The site on this Bacteriovoracales serine protease mixes exposed hydrophobic side chains with acidic, basic and amide groups. A binder has to cover the greasy patches while leaving the polar groups beside them either paired or in contact with water. The binder here is a 125-residue nanobody (VHH), and both chains are numbered sequentially, without an antibody scheme. All structures and changes in binding described here are computed predictions, not experimental observations.

Target sequence: MNRLLPIFILLITPSIFALEKSICGNDDRIPSNEPKVGRALRNETATDACTVTMISKSCALSVGHCKKYFNIIEFNTPESDKNGINYSSKEDTYKVDQSSITLSDAGPGNDWAVMKILPNETTQKYAGDVQGFYELDYSVAASKSLISITGYGVDTEAERSFAQQNGIGYIESIGRTGLIRHKVDTTGGNSGSSIINLKSGKIVGVHSHGGCSINHYSNTTNLGTSVSTNISFNKAIQACLDSE

Starting nanobody: EVQLVESGGGLVQPGGSLRLSCAASGFTFSKSNMSWVRQAPGKGLEWIGRIGTNGSTGYNPSLKSLVTISRDNSKNTLYLQMNSLRAEDTATYYCAKERQPIPGRSDSGGPFEYWGQGTTVTVSS

This is the structural model for those sequences.
Amino acid sequence: MNRLLPIFILLITPSIFALEKSICGNDDRIPSNEPKVGRALRNETATDACTVTMISKSCALSVGHCKKYFNIIEFNTPESDKNGINYSSKEDTYKVDQSSITLSDAGPGNDWAVMKILPNETTQKYAGDVQGFYELDYSVAASKSLISITGYGVDTEAERSFAQQNGIGYIESIGRTGLIRHKVDTTGGNSGSSIINLKSGKIVGVHSHGGCSINHYSNTTNLGTSVSTNISFNKAIQACLDSE
Amino acid sequence: EVQLVESGGGLVQPGGSLRLSCAASGFTFSKSNMSWVRQAPGKGLEWIGRIGTNGSTGYNPSLKSLVTISRDNSKNTLYLQMNSLRAEDTATYYCAKERQPIPGRSDSGGPFEYWGQGTTVTVSS
């Protein structure tokens, strides 16, 4: 029996499942097909993703630490399979205007990105005109506001991994300098997902970091950046909207 | 016309169980995500859980051990099974149809576009 199988297999496996540590109790996300939420890929052969969300015909939100993924934006994504990500059709695939990207990658509460999505090269249509877009809610959501997050997080079930899923949970707090604490299930790939206030249907922030515990009674939370209380993010959003 | 009609509420003793039903009409039930929401007297709305078109479920973590949501698409009916009921579970229970995404629209209305009238559950000895 050859013992050359390295211990690194264990290191790889725990690293993949370590991304699931941002699950708040049980993973209660379900498959979804929200047209306004895009999958950001670094290239045509990517095996992982970040999430972007449309806020106008061409403007989209994400987080700054996802900057290497701001290349290909896919909508109406198929389910994944055992071979990995299944990519969208050409008509559902867009490029990012690289010169439009404004971002910050300075940790929880200050991790955000705004960009323009170029017209589809096949149809010549803008993503927001085809897919729709969310409006923004600049009010400060109260503690325990009901929210959802739609994104492209990794999953142990191959069909769901980096495919679109939706979770529901609550805001715990929104700080004066931009930090959102929340209890919605997320995994790697959810970075950049918008946080939607379920009452208004509008964006209150973006999800940036894990932090939740599998023990749902703990006071740990996942983390994001507020569109209202992070002033730089707010200004970057307005600059993108004004430039259209 | 969309209609959602809840039934099965009533008086139950602590520790008891109830199954609530929601009869749906006026839309393609099998293609809609559905939720259960409750409102205790003098309190705000509390989301209980949801069921997707493929039967996948998600629950409010504080209620997960007490509730089970199911659907029967052949009967256009949504169900909520509740067990080990406590006095704090006294509430009006609503079923809700989640908003169906429409490509190319910026409609930002609330996530639950249609609500039932509700059915009242009272947990009292």

In the starting model, the nanobody's framework residue W47 rests on target L146 and I168, while R50 and S56 of CDR2 cover target I30. CDR3 runs from target E34 and P35, past V130 and F133, to L198. Each candidate adds one mutation to the parent, meaning the best design so far, and is compared with it.

## Candidate 1: P101Y

With P101Y in CDR3, the nanobody is expected to be a much weaker binder. The parent's proline lies against target E34 and P35, whereas the tyrosine variant cannot be placed reliably on the target. The larger ring may not fit, or the loop may need proline's backbone restraint. The starting design remains the parent.

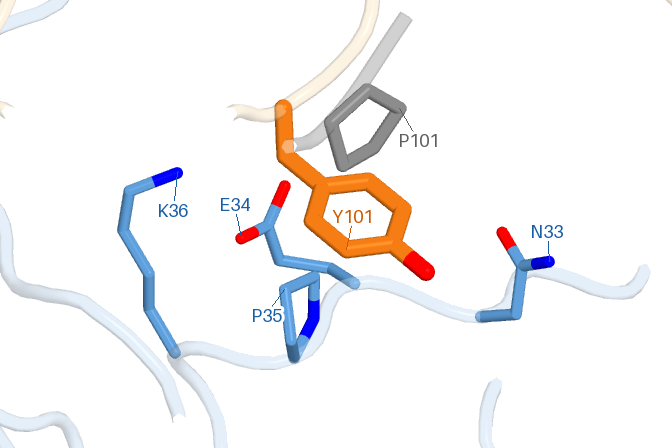
P101Y beside target N33, E34, P35 and K36, with the old side chain gray, the new one orange and target residues blue. The close-ups each come from a single predicted structure, whose polar contacts are dashed; the description keeps to bonds found in a majority of the models.

## Candidate 2: R99S

The CDR3 mutation R99S is expected to give a weaker binder and is dropped. Arginine forms a salt bridge with target E34, although it also sits near the like charge of target K36. The serine variant has no dependable pose. Losing the salt bridge plausibly costs more than relieving the repulsion gains.

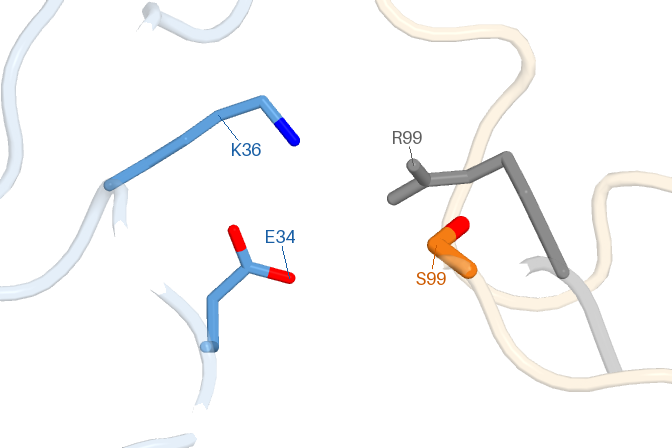
R99S with target E34 and K36.

## Candidate 3: S108T

S108T, in CDR3, is expected to leave binding about the same. Serine contacts target E135 and K202, and threonine keeps only E135. Elsewhere, binder R50 gains a hydrogen bond to the backbone of target N166, while binder S56 loses its bond to target R160 and binder P61 leaves target H216. These shifts may roughly cancel, and serine stays.

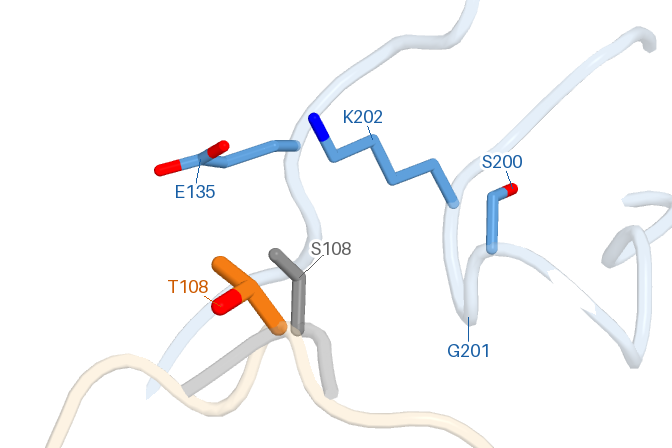
S108T with target E135, S200, G201 and K202.

## Candidate 4: G58R

A much weaker binder is expected from G58R in CDR2. The glycine only grazes target D28 and I30. Although arginine could in principle pair with the aspartate, the model finds no convincing binding arrangement. The position may lack room for a large side chain or depend on glycine's backbone freedom. The parent is unchanged.

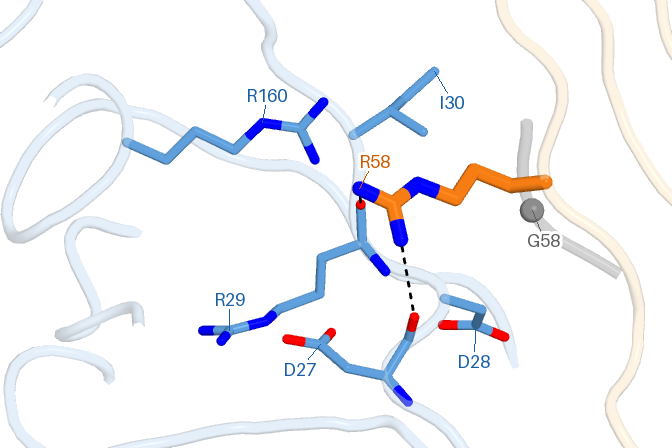
G58R near target D27, D28, R29, I30 and R160.

## Candidate 5: G52Y

The candidate carrying G52Y in CDR2 is expected to be a much weaker binder and is set aside. Glycine makes marginal contact with target I30, and with tyrosine the placement of the nanobody becomes uncertain. One possibility is that the ring crowds the region where binder R50 and S56 meet that isoleucine.

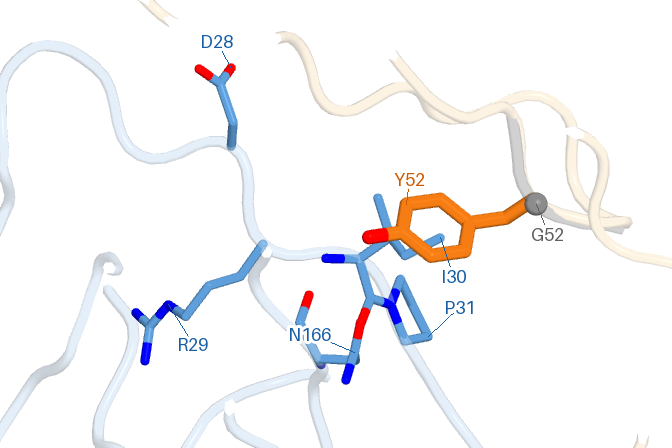
G52Y laid onto the parent's pose, with target D28, R29, I30, P31 and N166.

## Candidate 6: R99Y

R99Y in CDR3 is expected to make the nanobody a much weaker binder. Like serine, tyrosine cannot replace the salt bridge to target E34, and again no trustworthy pose emerges. The larger penalty suggests that a rigid aromatic group adds a problem of fit to the loss of charge. Arginine is retained.

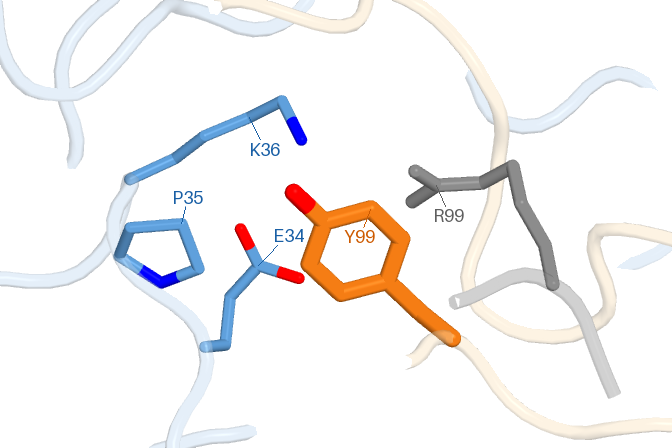
R99Y with target E34, P35 and K36.

## Candidate 7: G58F

With G58F in CDR2, the expectation is a much weaker binder, so the parent stands. Glycine's light touch on target D28 and I30 gives way to a poorly defined complex. A hydrophobic ring might seem to suit the isoleucine, but it fares like arginine, which points toward size or backbone geometry as the difficulty.

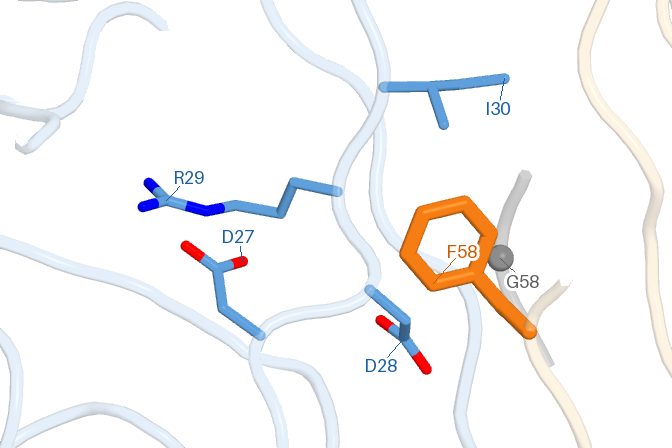
G58F near target D27, D28, R29 and I30.

## Candidate 8: P101L

The CDR3 variant P101L is expected to be a much weaker binder and is not kept. Leucine preserves the aliphatic character that proline presents to target E34 and P35, yet the model cannot settle on a pose. Together with the tyrosine result, this suggests that proline's compact shape or its hold on the backbone is what matters.

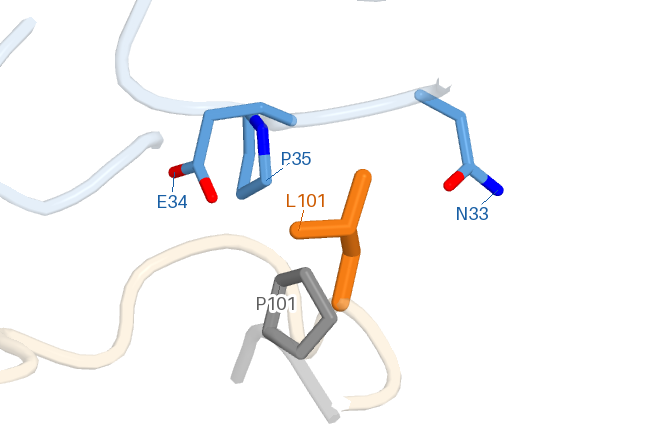
P101L with target N33, E34 and P35.

## Candidate 9: G58E

G58E in CDR2 is expected to yield a much weaker binder, and glycine stays. The mutation puts an acid where the parent skims target D28 and I30, and the resulting contacts cannot be assigned with confidence. Repulsion from the aspartate could contribute, but positive, aromatic and negative replacements all fare badly, so losing glycine is the simpler explanation.

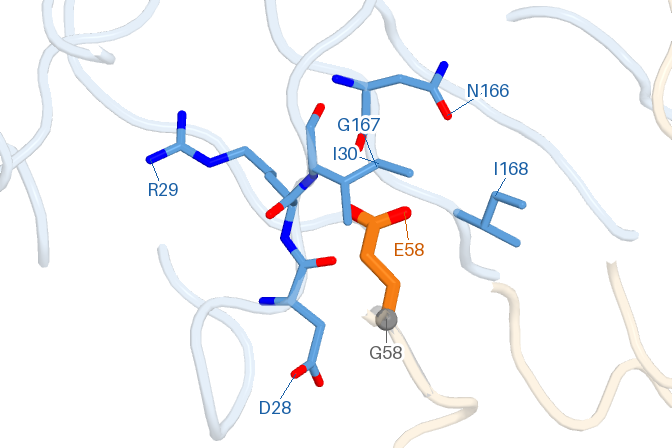
G58E laid onto the parent's pose, with target D28, R29, I30, N166, G167 and I168.

## Candidate 10: P103Q

Neither a stronger nor a weaker binder is expected from P103Q in CDR3. Proline rests on target P35, while glutamine finds no lasting partner. Binder P101 gains contact with target N33, binder F112 with target L198, and binder R50 bonds to the backbone of target N166, but binder P61 leaves target H216. The gains may offset the losses, and the mutation is not carried forward.

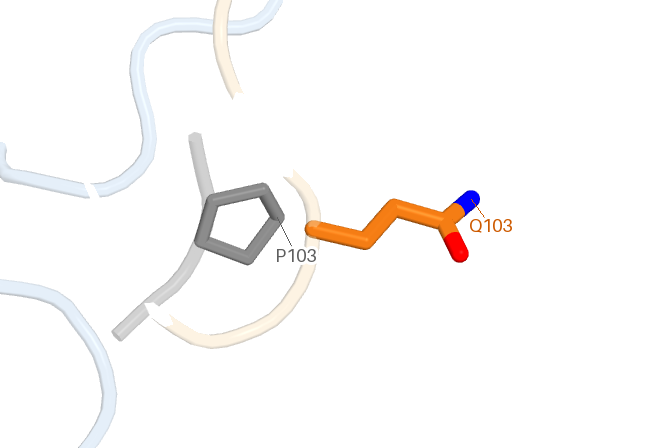
P103Q with the parent laid onto the new pose and no target residue close enough to draw.

## Candidate 11: P111Y

With P111Y in CDR3, the nanobody is expected to be a much stronger binder. Proline lies against target L198 and K199. Tyrosine gives up the lysine contact but keeps the leucine, and its backbone now forms a hydrogen bond with the backbone of target L198. Binder G104 gains a backbone pairing with target Q131, and binder R50 bonds to the backbone of target N166.

Proline has no amide hydrogen to donate, so replacing it may let this part of the loop pair with the target's main chain. No other substitution here separates that effect from the contribution of the aromatic ring. This candidate becomes the parent.

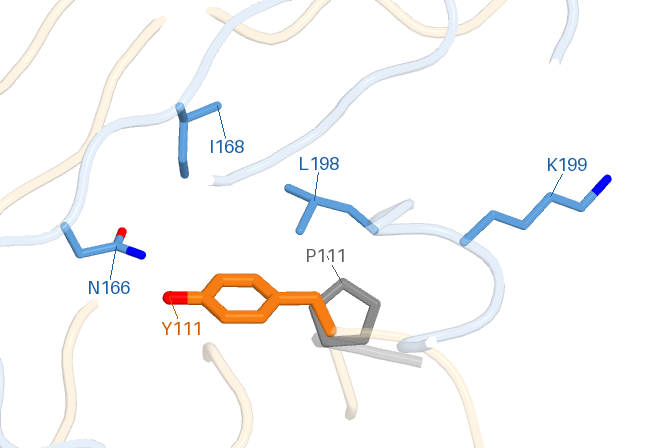
P111Y with target N166, I168, L198 and K199.

## Candidate 12: R105S

Adding R105S to CDR3 is expected to produce a weaker binder, so arginine remains. Both residues only brush target K36, G132 and F133, and the contacts do not explain the difference.

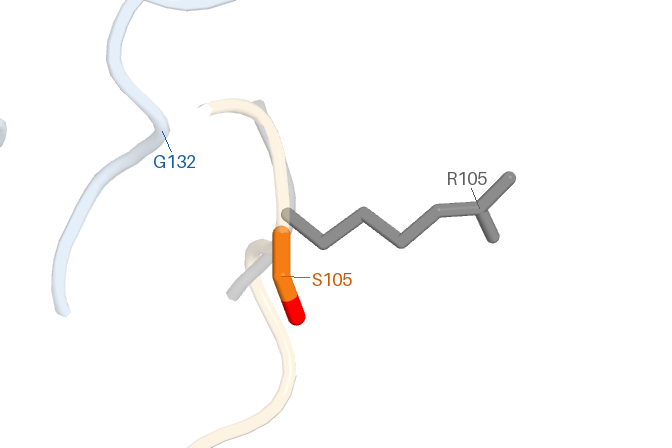
R105S beside target G132.

## Candidate 13: Q100P

The CDR3 mutation Q100P is expected to give a much weaker binder and is discarded. Neither residue holds a consistent contact with the target, but the interface shifts elsewhere. Binder R50 loses its bond to the backbone of target N166, binder G104 its pairing with target Q131, and binder F112 its contact with target L146.

New hydrogen bonds from binder N60 to target Y170 and binder Y111 to target N166 do not appear to compensate, nor does contact between binder P101 and target N33. A second proline directly before binder P101 probably forces a less suitable loop shape.

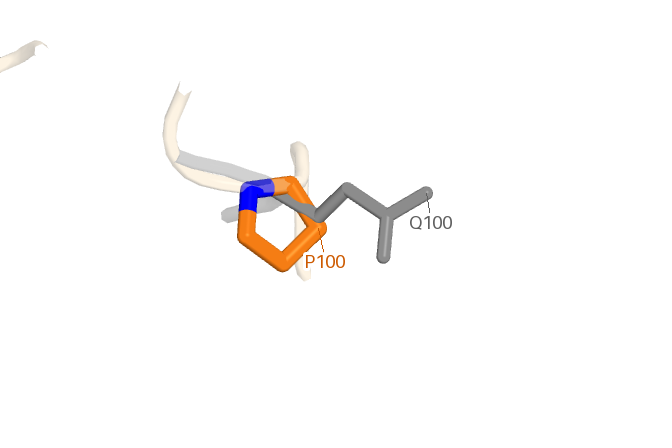
Q100P, with no target residue near enough to draw.

## Candidate 14: P103R

A stronger binder is expected from P103R in CDR3. Where proline reaches only target P35, arginine also lies along target V130 and Q131 and forms a hydrogen bond with target N76. Its long aliphatic stem and polar tip seem suited to this mixed surface, where glutamine, in the earlier parent, finds no hold.

Further hydrogen bonds join the backbone of binder R105 to target K36, binder S108 to target E135, and binder Y111 to target N166, although binder P101 loses contact with target P35. The candidate becomes the parent, carrying both P111Y and P103R.

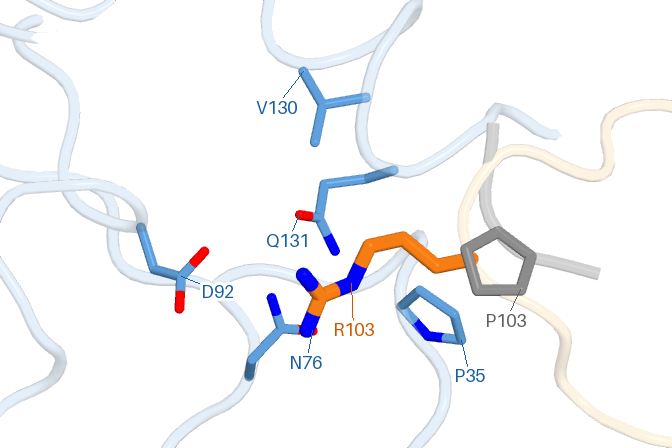
P103R with target P35, N76, D92, V130 and Q131.

## Candidate 15: G58R

On this parent, G58R in CDR2 is expected to make a much weaker binder and is rejected. In place of glycine's faint contact with target D28 and I30, arginine presses against D28 and bonds to the backbone of target R29. Binder R103 also gains a salt bridge with target D92.

However, binder S56 comes off target I30, the backbone of binder Y59 loses its bond to target D28, and binder S106 loses its bond to the backbone of target F133. The added bulk appears to make its own contacts by displacing more useful ones, consistent with the other mutations at this position.

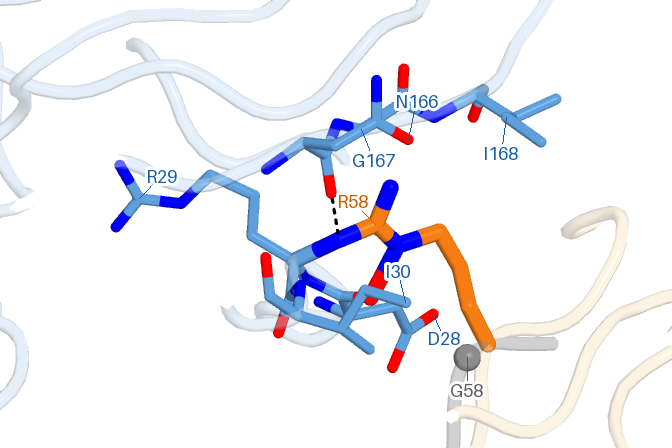
G58R with target D28, R29, I30, N166, G167 and I168.

## Candidate 16: R103T

The candidate with R103T in CDR3 is expected to be a much weaker binder. Threonine touches only target Q131, giving up arginine's contacts with target P35 and V130 and its hydrogen bond to target N76. Bonds from binder R105, S106 and S108 to target K36, F133 and E135, respectively, also disappear. The short, branched side chain probably cannot span the site or keep the adjoining loop seated. Arginine stays.

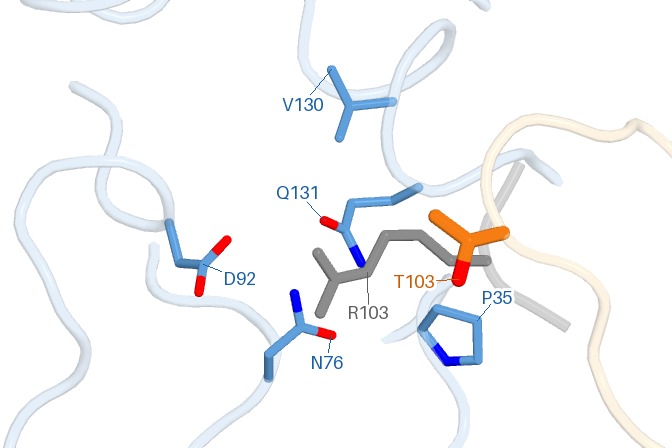
R103T with target P35, N76, D92, V130 and Q131.

## The resulting design

The best design overall carries P103R and P111Y and is expected to be a much stronger binder than the starting nanobody. Its interface is modelled with confidence.

Final sequence: EVQLVESGGGLVQPGGSLRLSCAASGFTFSKSNMSWVRQAPGKGLEWIGRIGTNGSTGYNPSLKSLVTISRDNSKNTLYLQMNSLRAEDTATYYCAKERQPIRGRSDSGGYFEYWGQGTTVTVSS

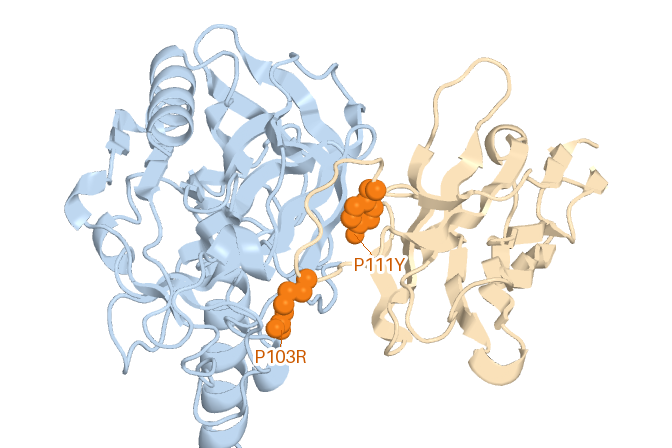
The whole final complex, with the target pale blue, the binder pale orange and the mutated side chains R103 and Y111 as orange spheres.

## What the target wants from a binder

The predictions favor a CDR3 that pairs with the target's backbone. Binder Y111 does so at target L198 while also covering that leucine, and binder G104 pairs with target V130 and Q131. At binder position 103, they favor arginine's long stem and hydrogen-bonding tip, which span target P35, V130, Q131 and N76. The small hydroxyl side chains of binder S106 and S108 bond to the backbone of target F133 and to target E135.

Outside CDR3, the aromatic binder W47 covers target L146 and I168. Binder R50 and S56 cover target I30 and bond to target N166 and R160, respectively, while binder K64 forms a salt bridge with target D28. These positions are not mutated in any candidate, so their roles rest on modelled contacts alone.

The predictions disfavor large side chains in place of binder G52, G58 or P101, a proline at position 100, and threonine at 103. They also favor keeping binder R99 and R105, even though neither side chain has a firm target partner in the final model. At this site, a residue with little direct contact is not necessarily free to change.